Researcher: The target is tropinone reductase I from Pentapetalae: MAEAKINLGDRWSLKGLTALVTGGSRGIGHAIVEELARSGAVVHTCSRSQRDLHERLLEWESKGLKVTGSVCDLISRDEREKLMETVSSAFDGKLNILVSLAPY

The starting nanobody, numbered sequentially along its chain, is: EVQLVESGGGLVQPGGSLRLSCAASGVTLSSDYMGWFRQAPGKGREFVATHYNSGYSDRTNYADSVKGRFTISRDNAGNSVYLQMNSLRAEDTAVYYCLFGPYYNGIFAFYKSYWGQGTQVTVSS

A model of the two together, with the target as the first chain:
């Protein structure tokens, strides 16, 4: 009986999909943004810190990843609502993937 | 076609000042943002300063390492951005890049941005 080992180095393709990752400038959020974008998604993320956001966006640009970002304090209801309007407009009403990592 | 041309770099002693200029052509400026980034030898590019319109007012932001020493500005006619650098230190030695990019509805899209070729700033005694 032969045992077959399959090396599945290919990623699931997300080409054509859109994603929002809240809190993507650090930690697990950063890794999720990077993985989604490497898989072909167009990703939007946010951070309360413009400096952190700009550093991450520059990093992702240098890796050829298609990531956009906005400054958003996720504790603020008004800013969360504006974020959702902005993302909806930017993605032509088509948000496929939402990853929410910050406390509400 | 969009072109960004930086100027004003050079060799300066610690404590000195330089003023960088970035002239943009081939674009019509509106609510887009402009900024300065730098790359020291052996390091990645890092954020220095940005200027953009938030929809209500002009906004500026600075890296902590340059706050109080560097000032970003742009002319009223809209195609140039400047970086006034005072109290320069050896750690400010880097190639300085101007960035011009789309900004609308609060969205930064650096992967769609235009970069200048860079101007060398060297701070050495």
């Amino acid at each position: 009986m032969a045992e077959a080992k399959i090396n599945l180095g290919d990623r699931w393709s997300l080409k054509g999909l859109t994603a929002l990752v809240t809190g993507g400038s650090r930690g697990i959020g950063h890794a999720i943004v990077e993985e989604l974008a490497r898989s072909g998604a167009v990703v939007h993320t946010c951070s309360r810190s413009q400096r952190d956001l700009h550093e991450r966006l520059l990093e992702w640009e240098s890796k050829g990843l298609k990531v956009t970002g906005s400054v958003c304090d996720l504790i603020s209801r008004d800013e969360r609502e504006k974020l959702m309007e902005t993302v909806s407009s930017a993605f032509d009403g088509k948000l496929n993937i939402l990853v929410s990592l910050a406390p509400y | 076609e969009v072109q960004l041309v930086e100027s004003g770099g050079g060799l300066v002693q610690p404590g000195g000042s330089l003023r960088l200029s970035c002239a943009a052509s081939g674009v019509t400026l509106s609510s887009d943002y402009m900024g300065w980034f730098r790359q020291a030898p052996g390091k990645g590019r890092e954020f220095v300063a940005t200027h953009y319109n938030s929809g209500y007012s002009d906004r500026t932001n600075y890296a902590d390492s340059v706050k109080g020493r560097f000032t970003i500005s742009r002319d009223n006619a809209g195609n140039s951005v400047y970086l006034q650098m005072n109290s320069l230190r050896a750690e400010d030695t880097a190639v300085y890049y101007c960035l011009f990019g789309p900004y609308y509805n609060g969205i930064f899209a650096f992967y769609k941005s235009y970069w200048g070729q860079g101007t060398q700033v060297t701070v050495s005694s």

Modeller: All structures and outcomes here come from computation, not from experiment.

Researcher: Would the F108E variant bind better or worse than the starting design?

Modeller: Worse, by prediction. The binder's Phe108, in CDR3, rests against target His54 and shares a backbone hydrogen bond with target Gly69. Glutamate gives no reliable pose, perhaps because a charge replaces the ring's packing surface. The start remains the incumbent.

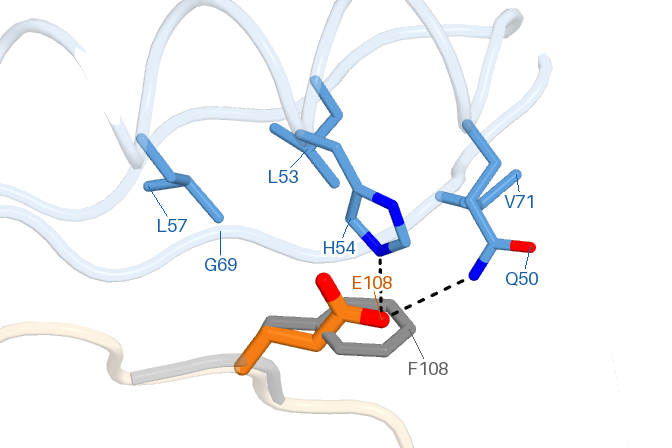
F108E near target His54 and Gly69, with the old side chain gray, the new one orange and target residues blue. These views use one predicted model apiece and draw its polar contacts as dashes; the text goes by what most predictions agree on, which may be fewer bonds.

Researcher: Is F108Y with F110E an upgrade?

Modeller: No, a large predicted downgrade. In CDR3, Phe110 covers His54, Leu57 and Leu58 on a target helix, and the mutant cannot be placed confidently. A carboxylate probably suits those leucines poorly, though Tyr108 may contribute.

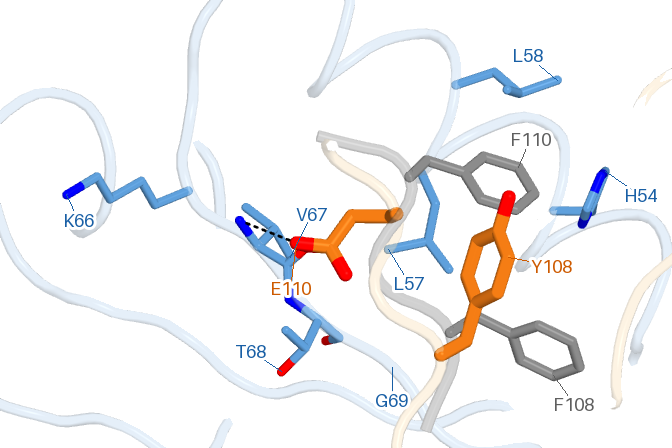
F108Y and F110E beside target His54, Leu57, Leu58 and Gly69.

Researcher: Does binding rise after G106D and Y111F?

Modeller: No, it is predicted to fall sharply. These CDR3 residues face a target strand: Gly106 grazes its Gly69, Ser70 and Val71, while Tyr111 lies along Lys66, Val67 and Thr68. No dependable pose remains. Losing either glycine's flexibility or tyrosine's hydroxyl could be responsible.

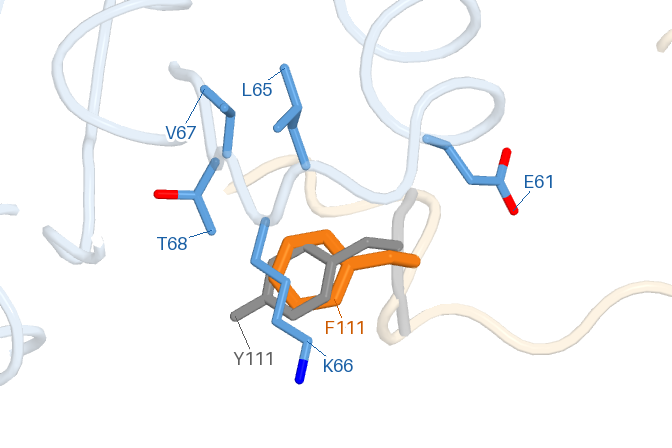
Y111F beside target Lys66, Val67 and Thr68.

Researcher: Would Y56N with F108L bind better or worse than the incumbent?

Modeller: Better, in the prediction. The binder's Leu108 keeps the backbone bond to target Gly69 and leans on Leu57 instead of His54, a reasonable hydrophobic pairing. Position 56, in CDR2, has no persistent contact before or after. Neither mutation can be credited alone, and both carry forward.

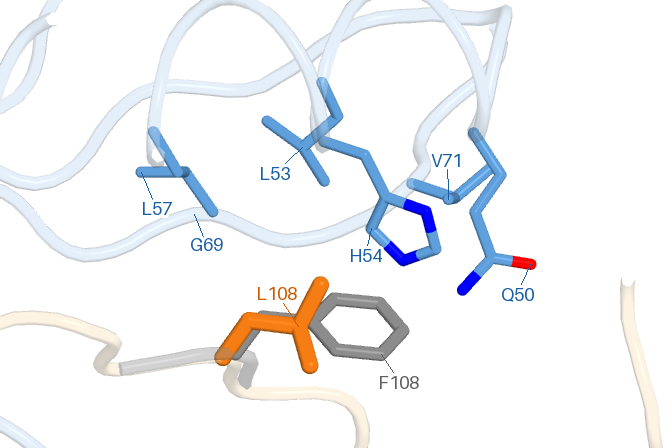
F108L among target His54, Leu57 and Gly69.

Researcher: Is K112Y an upgrade?

Modeller: No, a steep computed downgrade. Lys112 in CDR3 has no stable contact with the target, yet tyrosine leaves the binding pose uncertain. The contacts do not explain this loss.

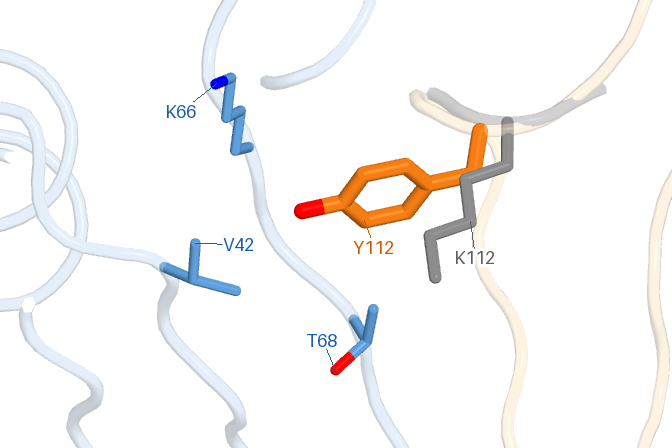
K112Y with target Val42, Lys66 and Thr68.

Researcher: Does binding rise with T50H and L108H?

Modeller: No, modelled binding falls. The binder's His108 keeps the bond to target Gly69 but trades Leu57 for His54. In CDR2, Thr50 skims target His54, and its replacement also skims Gln50. Binder Asn105 even gains a backbone hydrogen bond to target Thr86. Greater polarity at 108 may outweigh that, but the mutations are not separated.

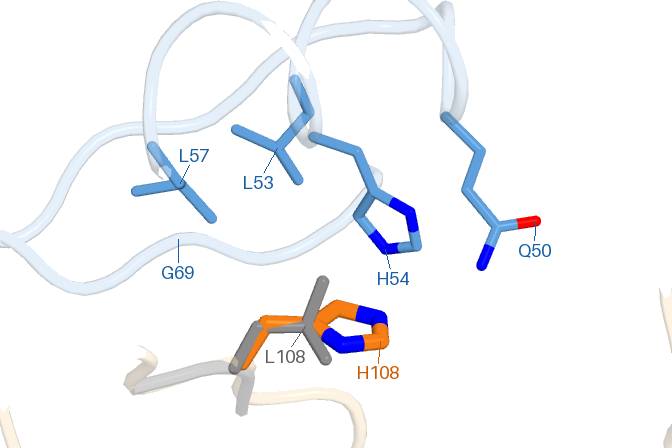
L108H near target His54, Leu57 and Gly69.

Researcher: Would Y52T bind better or worse?

Modeller: Neither; predicted binding is about the same. Tyr52 in CDR2 hydrogen-bonds to target Gln50, whereas the shorter threonine makes no lasting contact. That bond seems to be worth little, perhaps because water can replace it. The incumbent stays.

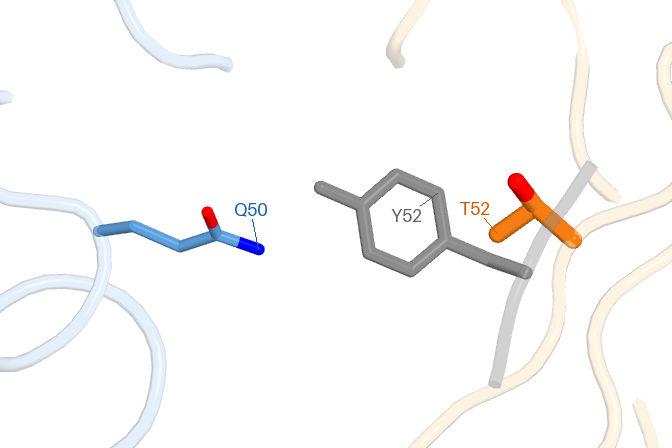
Y52T beside target Gln50.

Researcher: Is Y52Q plus G106E an upgrade?

Modeller: No, a major downgrade in the model, with no trustworthy pose. Since the binder's Tyr52 seems dispensable, suspicion falls on Gly106, where glutamate may crowd the target strand around Ser70 or strain the loop. An effect of Gln52 remains possible.

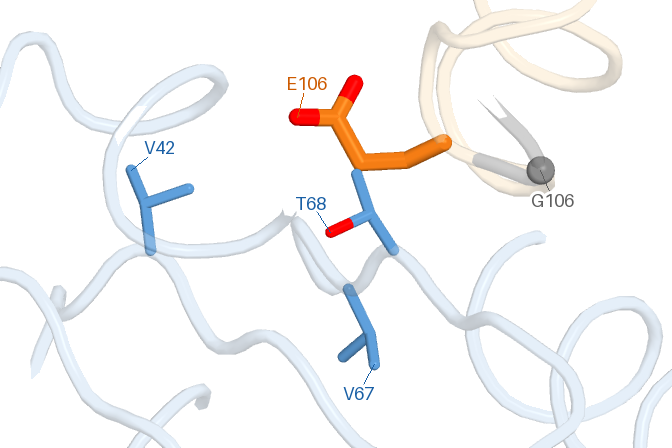
G106E laid onto the earlier design's pose, near target Val42, Val67 and Thr68.

Researcher: Does binding rise after Y111V?

Modeller: No, it is expected to drop greatly. The binder's Tyr111 spans target Lys66 through Thr68, and with valine the complex is poorly defined. A short, branched side chain probably cannot cover the strand as a broad ring does.

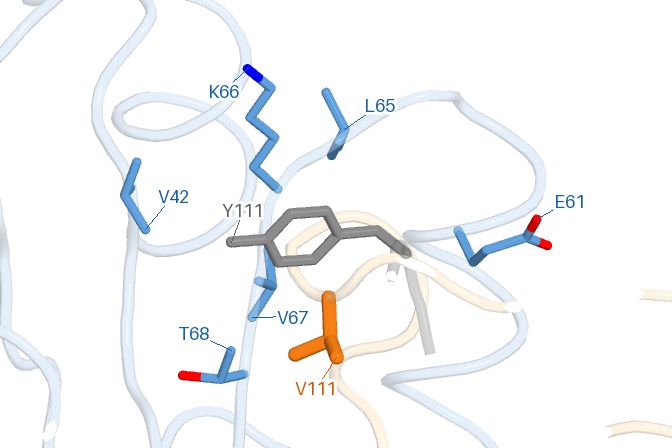
Y111V laid onto the earlier design's pose, by target Lys66, Val67 and Thr68.

Researcher: Would D32N, Y52T and S113G together bind better or worse?

Modeller: Better than the incumbent, as computed, so all three carry forward. Binder positions 32 in CDR1 and 113 in CDR3 make no consistent contact before or after, and Thr52 gives up the bond to target Gln50. The contacts leave the gain unexplained. Y52T alone is neutral, which suggests the other mutations matter, perhaps through charge or loop shape.

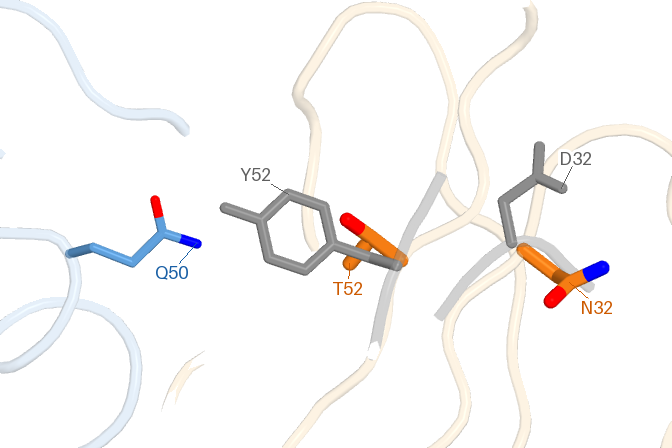
Y52T and D32N, shown with target Gln50.

Researcher: Is Y111N an upgrade?

Modeller: No, a large predicted downgrade. Where the binder's tyrosine presses against target Lys66, Val67 and Thr68, asparagine only brushes them, along with Glu61 and Leu65. As with valine, the smaller side chain appears to offer too little surface.

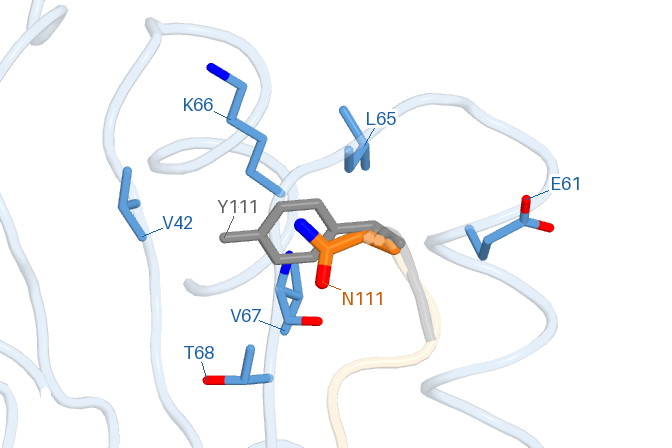
Y111N among target Glu61, Leu65, Lys66, Val67 and Thr68.

Researcher: Does binding rise after G106Q, I107N and L108Y?

Modeller: No, computed binding falls steeply, and no convincing pose emerges. In CDR3, Ile107 sits against target His44, Thr68 and Thr86, while its neighbours meet the strand at Gly69. Polar asparagine may spoil that packing, but any of the three mutations could contribute.

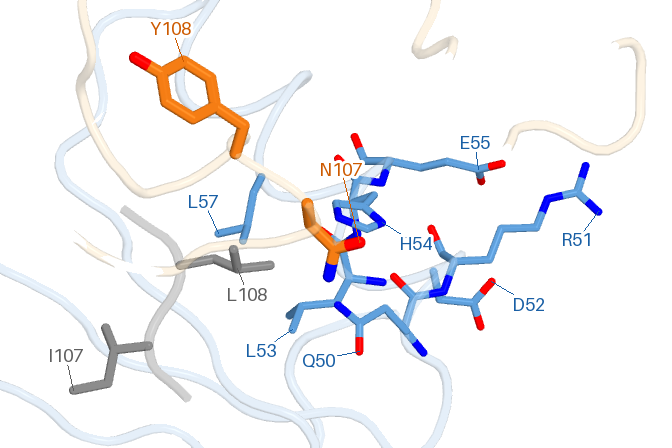
L108Y and I107N laid onto the earlier design's pose, near target Gln50, His54 and Leu57.

Researcher: Would I107M with Y111N bind better or worse?

Modeller: Far worse, by prediction, with no settled placement. Y111N already weakens packing on the target strand by itself, so this says little about whether flexible methionine can replace the binder's Ile107.

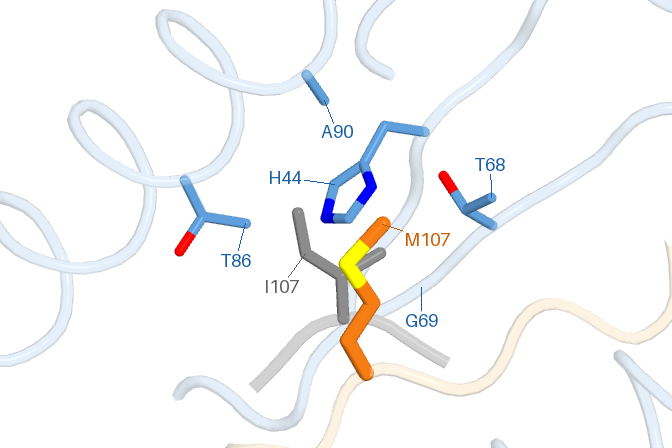
I107M near target His44, Thr68 and Thr86.

Researcher: Is the combination of I107L, F110L and Y111N an upgrade?

Modeller: No, a severe modelled downgrade, without a reliable pose. It alters three packing residues, including binder Phe110, which in the incumbent also reaches target Glu61. The leucines preserve hydrophobicity but change shape, and Y111N alone could account for the loss.

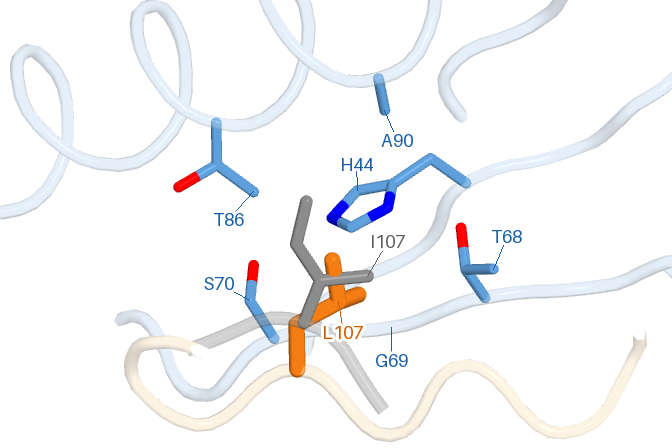
I107L near target His44, Thr68 and Thr86.

Researcher: Does binding rise after L108F?

Modeller: Yes, predicted binding rises, and this becomes the incumbent. The restored Phe108 meets target Gln50 and His54 in place of Leu57, keeping the backbone bond to Gly69. Its ring probably covers the helix better. The earlier gain with leucine may therefore come from Y56N, or the preference may depend on the intervening mutations.

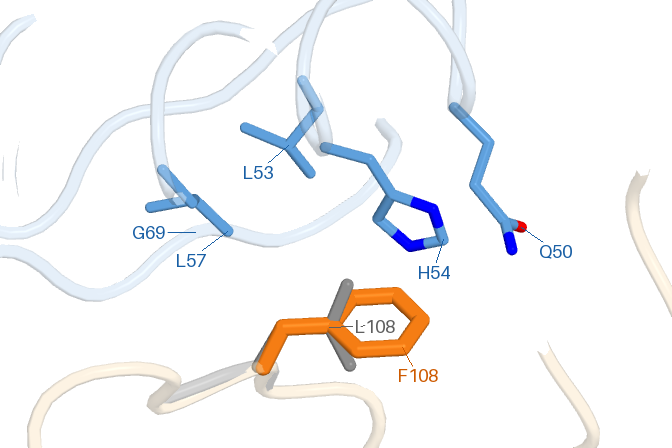
L108F among target Gln50, His54, Leu57 and Gly69.

Researcher: Would N105Q, G106Y and F108Q bind better or worse?

Modeller: Much worse, in the prediction. In CDR3, Asn105 lightly touches target Thr86 and Ser89, and Gly106 skirts Gly69 and Ser70. The mutant has no clear pose. Bulk at 106 and removal of the Phe108 ring are both plausible causes.

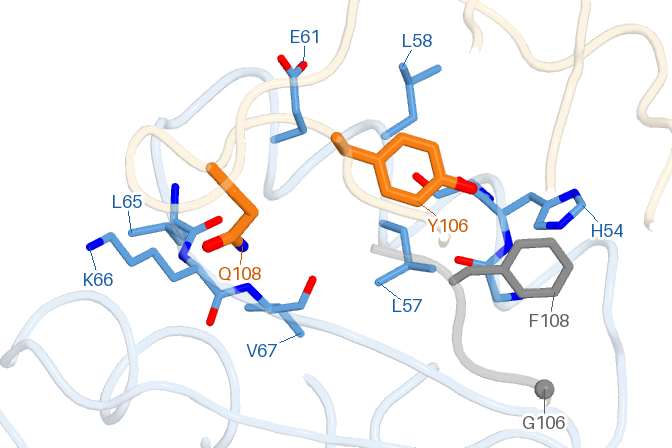
F108Q and G106Y laid onto the earlier design's pose, near target His54, Leu57 and Val67.

Researcher: Is N105M with F110L an upgrade?

Modeller: No, a large computed downgrade. The binder's Met105 stays as peripheral as asparagine, while Leu110 holds target Leu57 and Leu58 but loses His54 and Glu61. Framework Trp115 also loses its packing against Glu61. New contacts, from binder Phe47 to target Arg51 and binder Thr50 to target Gln50, do not compensate. Reduced coverage of the helix is the likelier cause, though it is not isolated.

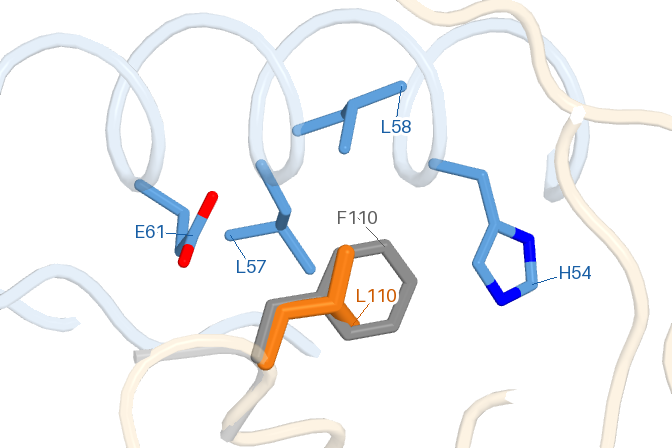
F110L against target His54, Leu57, Leu58 and Glu61.

Researcher: Does binding rise with T50N and F110W?

Modeller: No, it is predicted to fall. The binder's Trp110 retains target His54, Leu57 and Leu58 but not Glu61, and Asn50 loses the packing that threonine now makes against target His54. Binder Phe108 picks up target Leu53. Either lost contact might explain the decline.

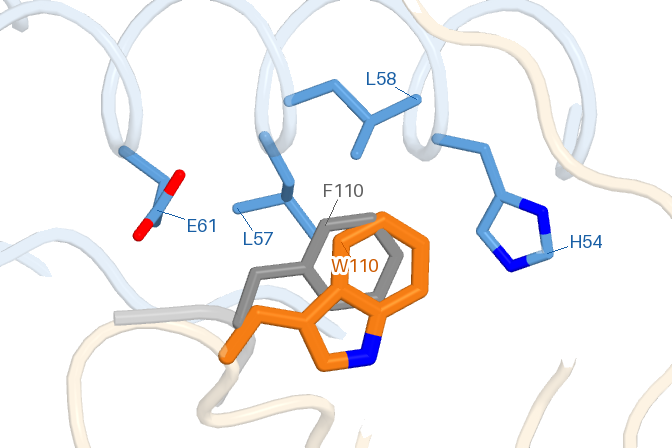
F110W against target His54, Leu57, Leu58 and Glu61.

Researcher: Would F108N bind better or worse?

Modeller: Far worse, as modelled, with no credible pose. Asparagine could in principle keep the backbone bond to target Gly69, so the loss probably reflects missing nonpolar bulk against Gln50 and His54, as with glutamate.

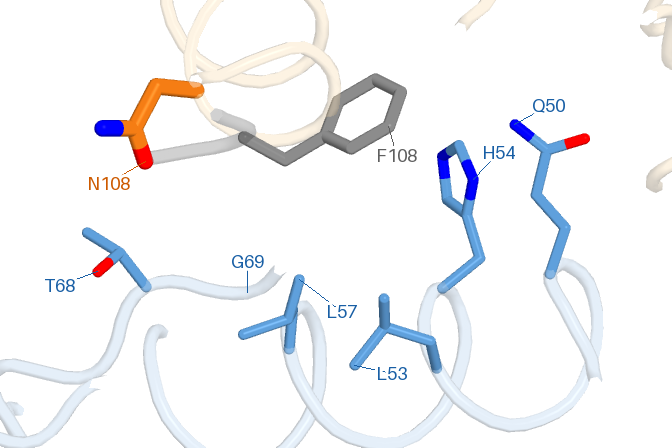
F108N near target Gln50, His54 and Gly69.

Researcher: Which design is best overall?

Modeller: The one carrying D32N, Y52T, Y56N and S113G: EVQLVESGGGLVQPGGSLRLSCAASGVTLSSNYMGWFRQAPGKGREFVATHTNSGNSDRTNYADSVKGRFTISRDNAGNSVYLQMNSLRAEDTAVYYCLFGPYYNGIFAFYKGYWGQGTQVTVSS

It is predicted to bind far better than the start, with moderate confidence in its interface. None of the four changed residues steadily contacts the target, so their benefit is presumably indirect.

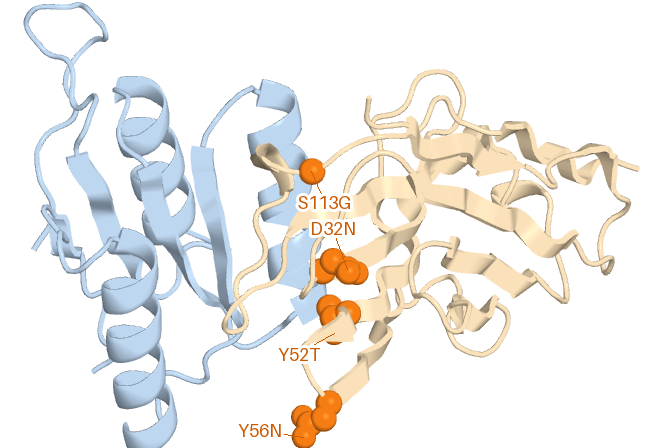
The final complex, with the target pale blue, the binder pale orange and side chains that differ from the start as orange spheres.

Researcher: What does this target want from a binder?

Modeller: The predictions favor a hydrophobic, aromatic CDR3 spanning a target helix and strand. Phe108 covers target Gln50 and His54 while bonding to the Gly69 backbone, Phe110 covers His54, Leu57, Leu58 and Glu61, and Tyr111 lies along Lys66 through Thr68. Ile107 fits against target His44, Thr68 and Thr86. Evidence is clearest for binder positions 108 and 111, since 106, 107 and 110 change only in combinations.

Around that loop, binder Phe37, Arg45 and Trp115 meet target Leu58, and Trp115 also hydrogen-bonds to Glu61. Binder Phe47 and Thr50 meet target His54. Binder Asp64 forms a salt bridge with target Arg51, although binder Lys67 puts a like charge nearby.

The predictions favor keeping Gly106 and Lys112 as well, and avoiding polar or charged replacements for Phe108, small side chains at 111 and departures from phenylalanine at 110.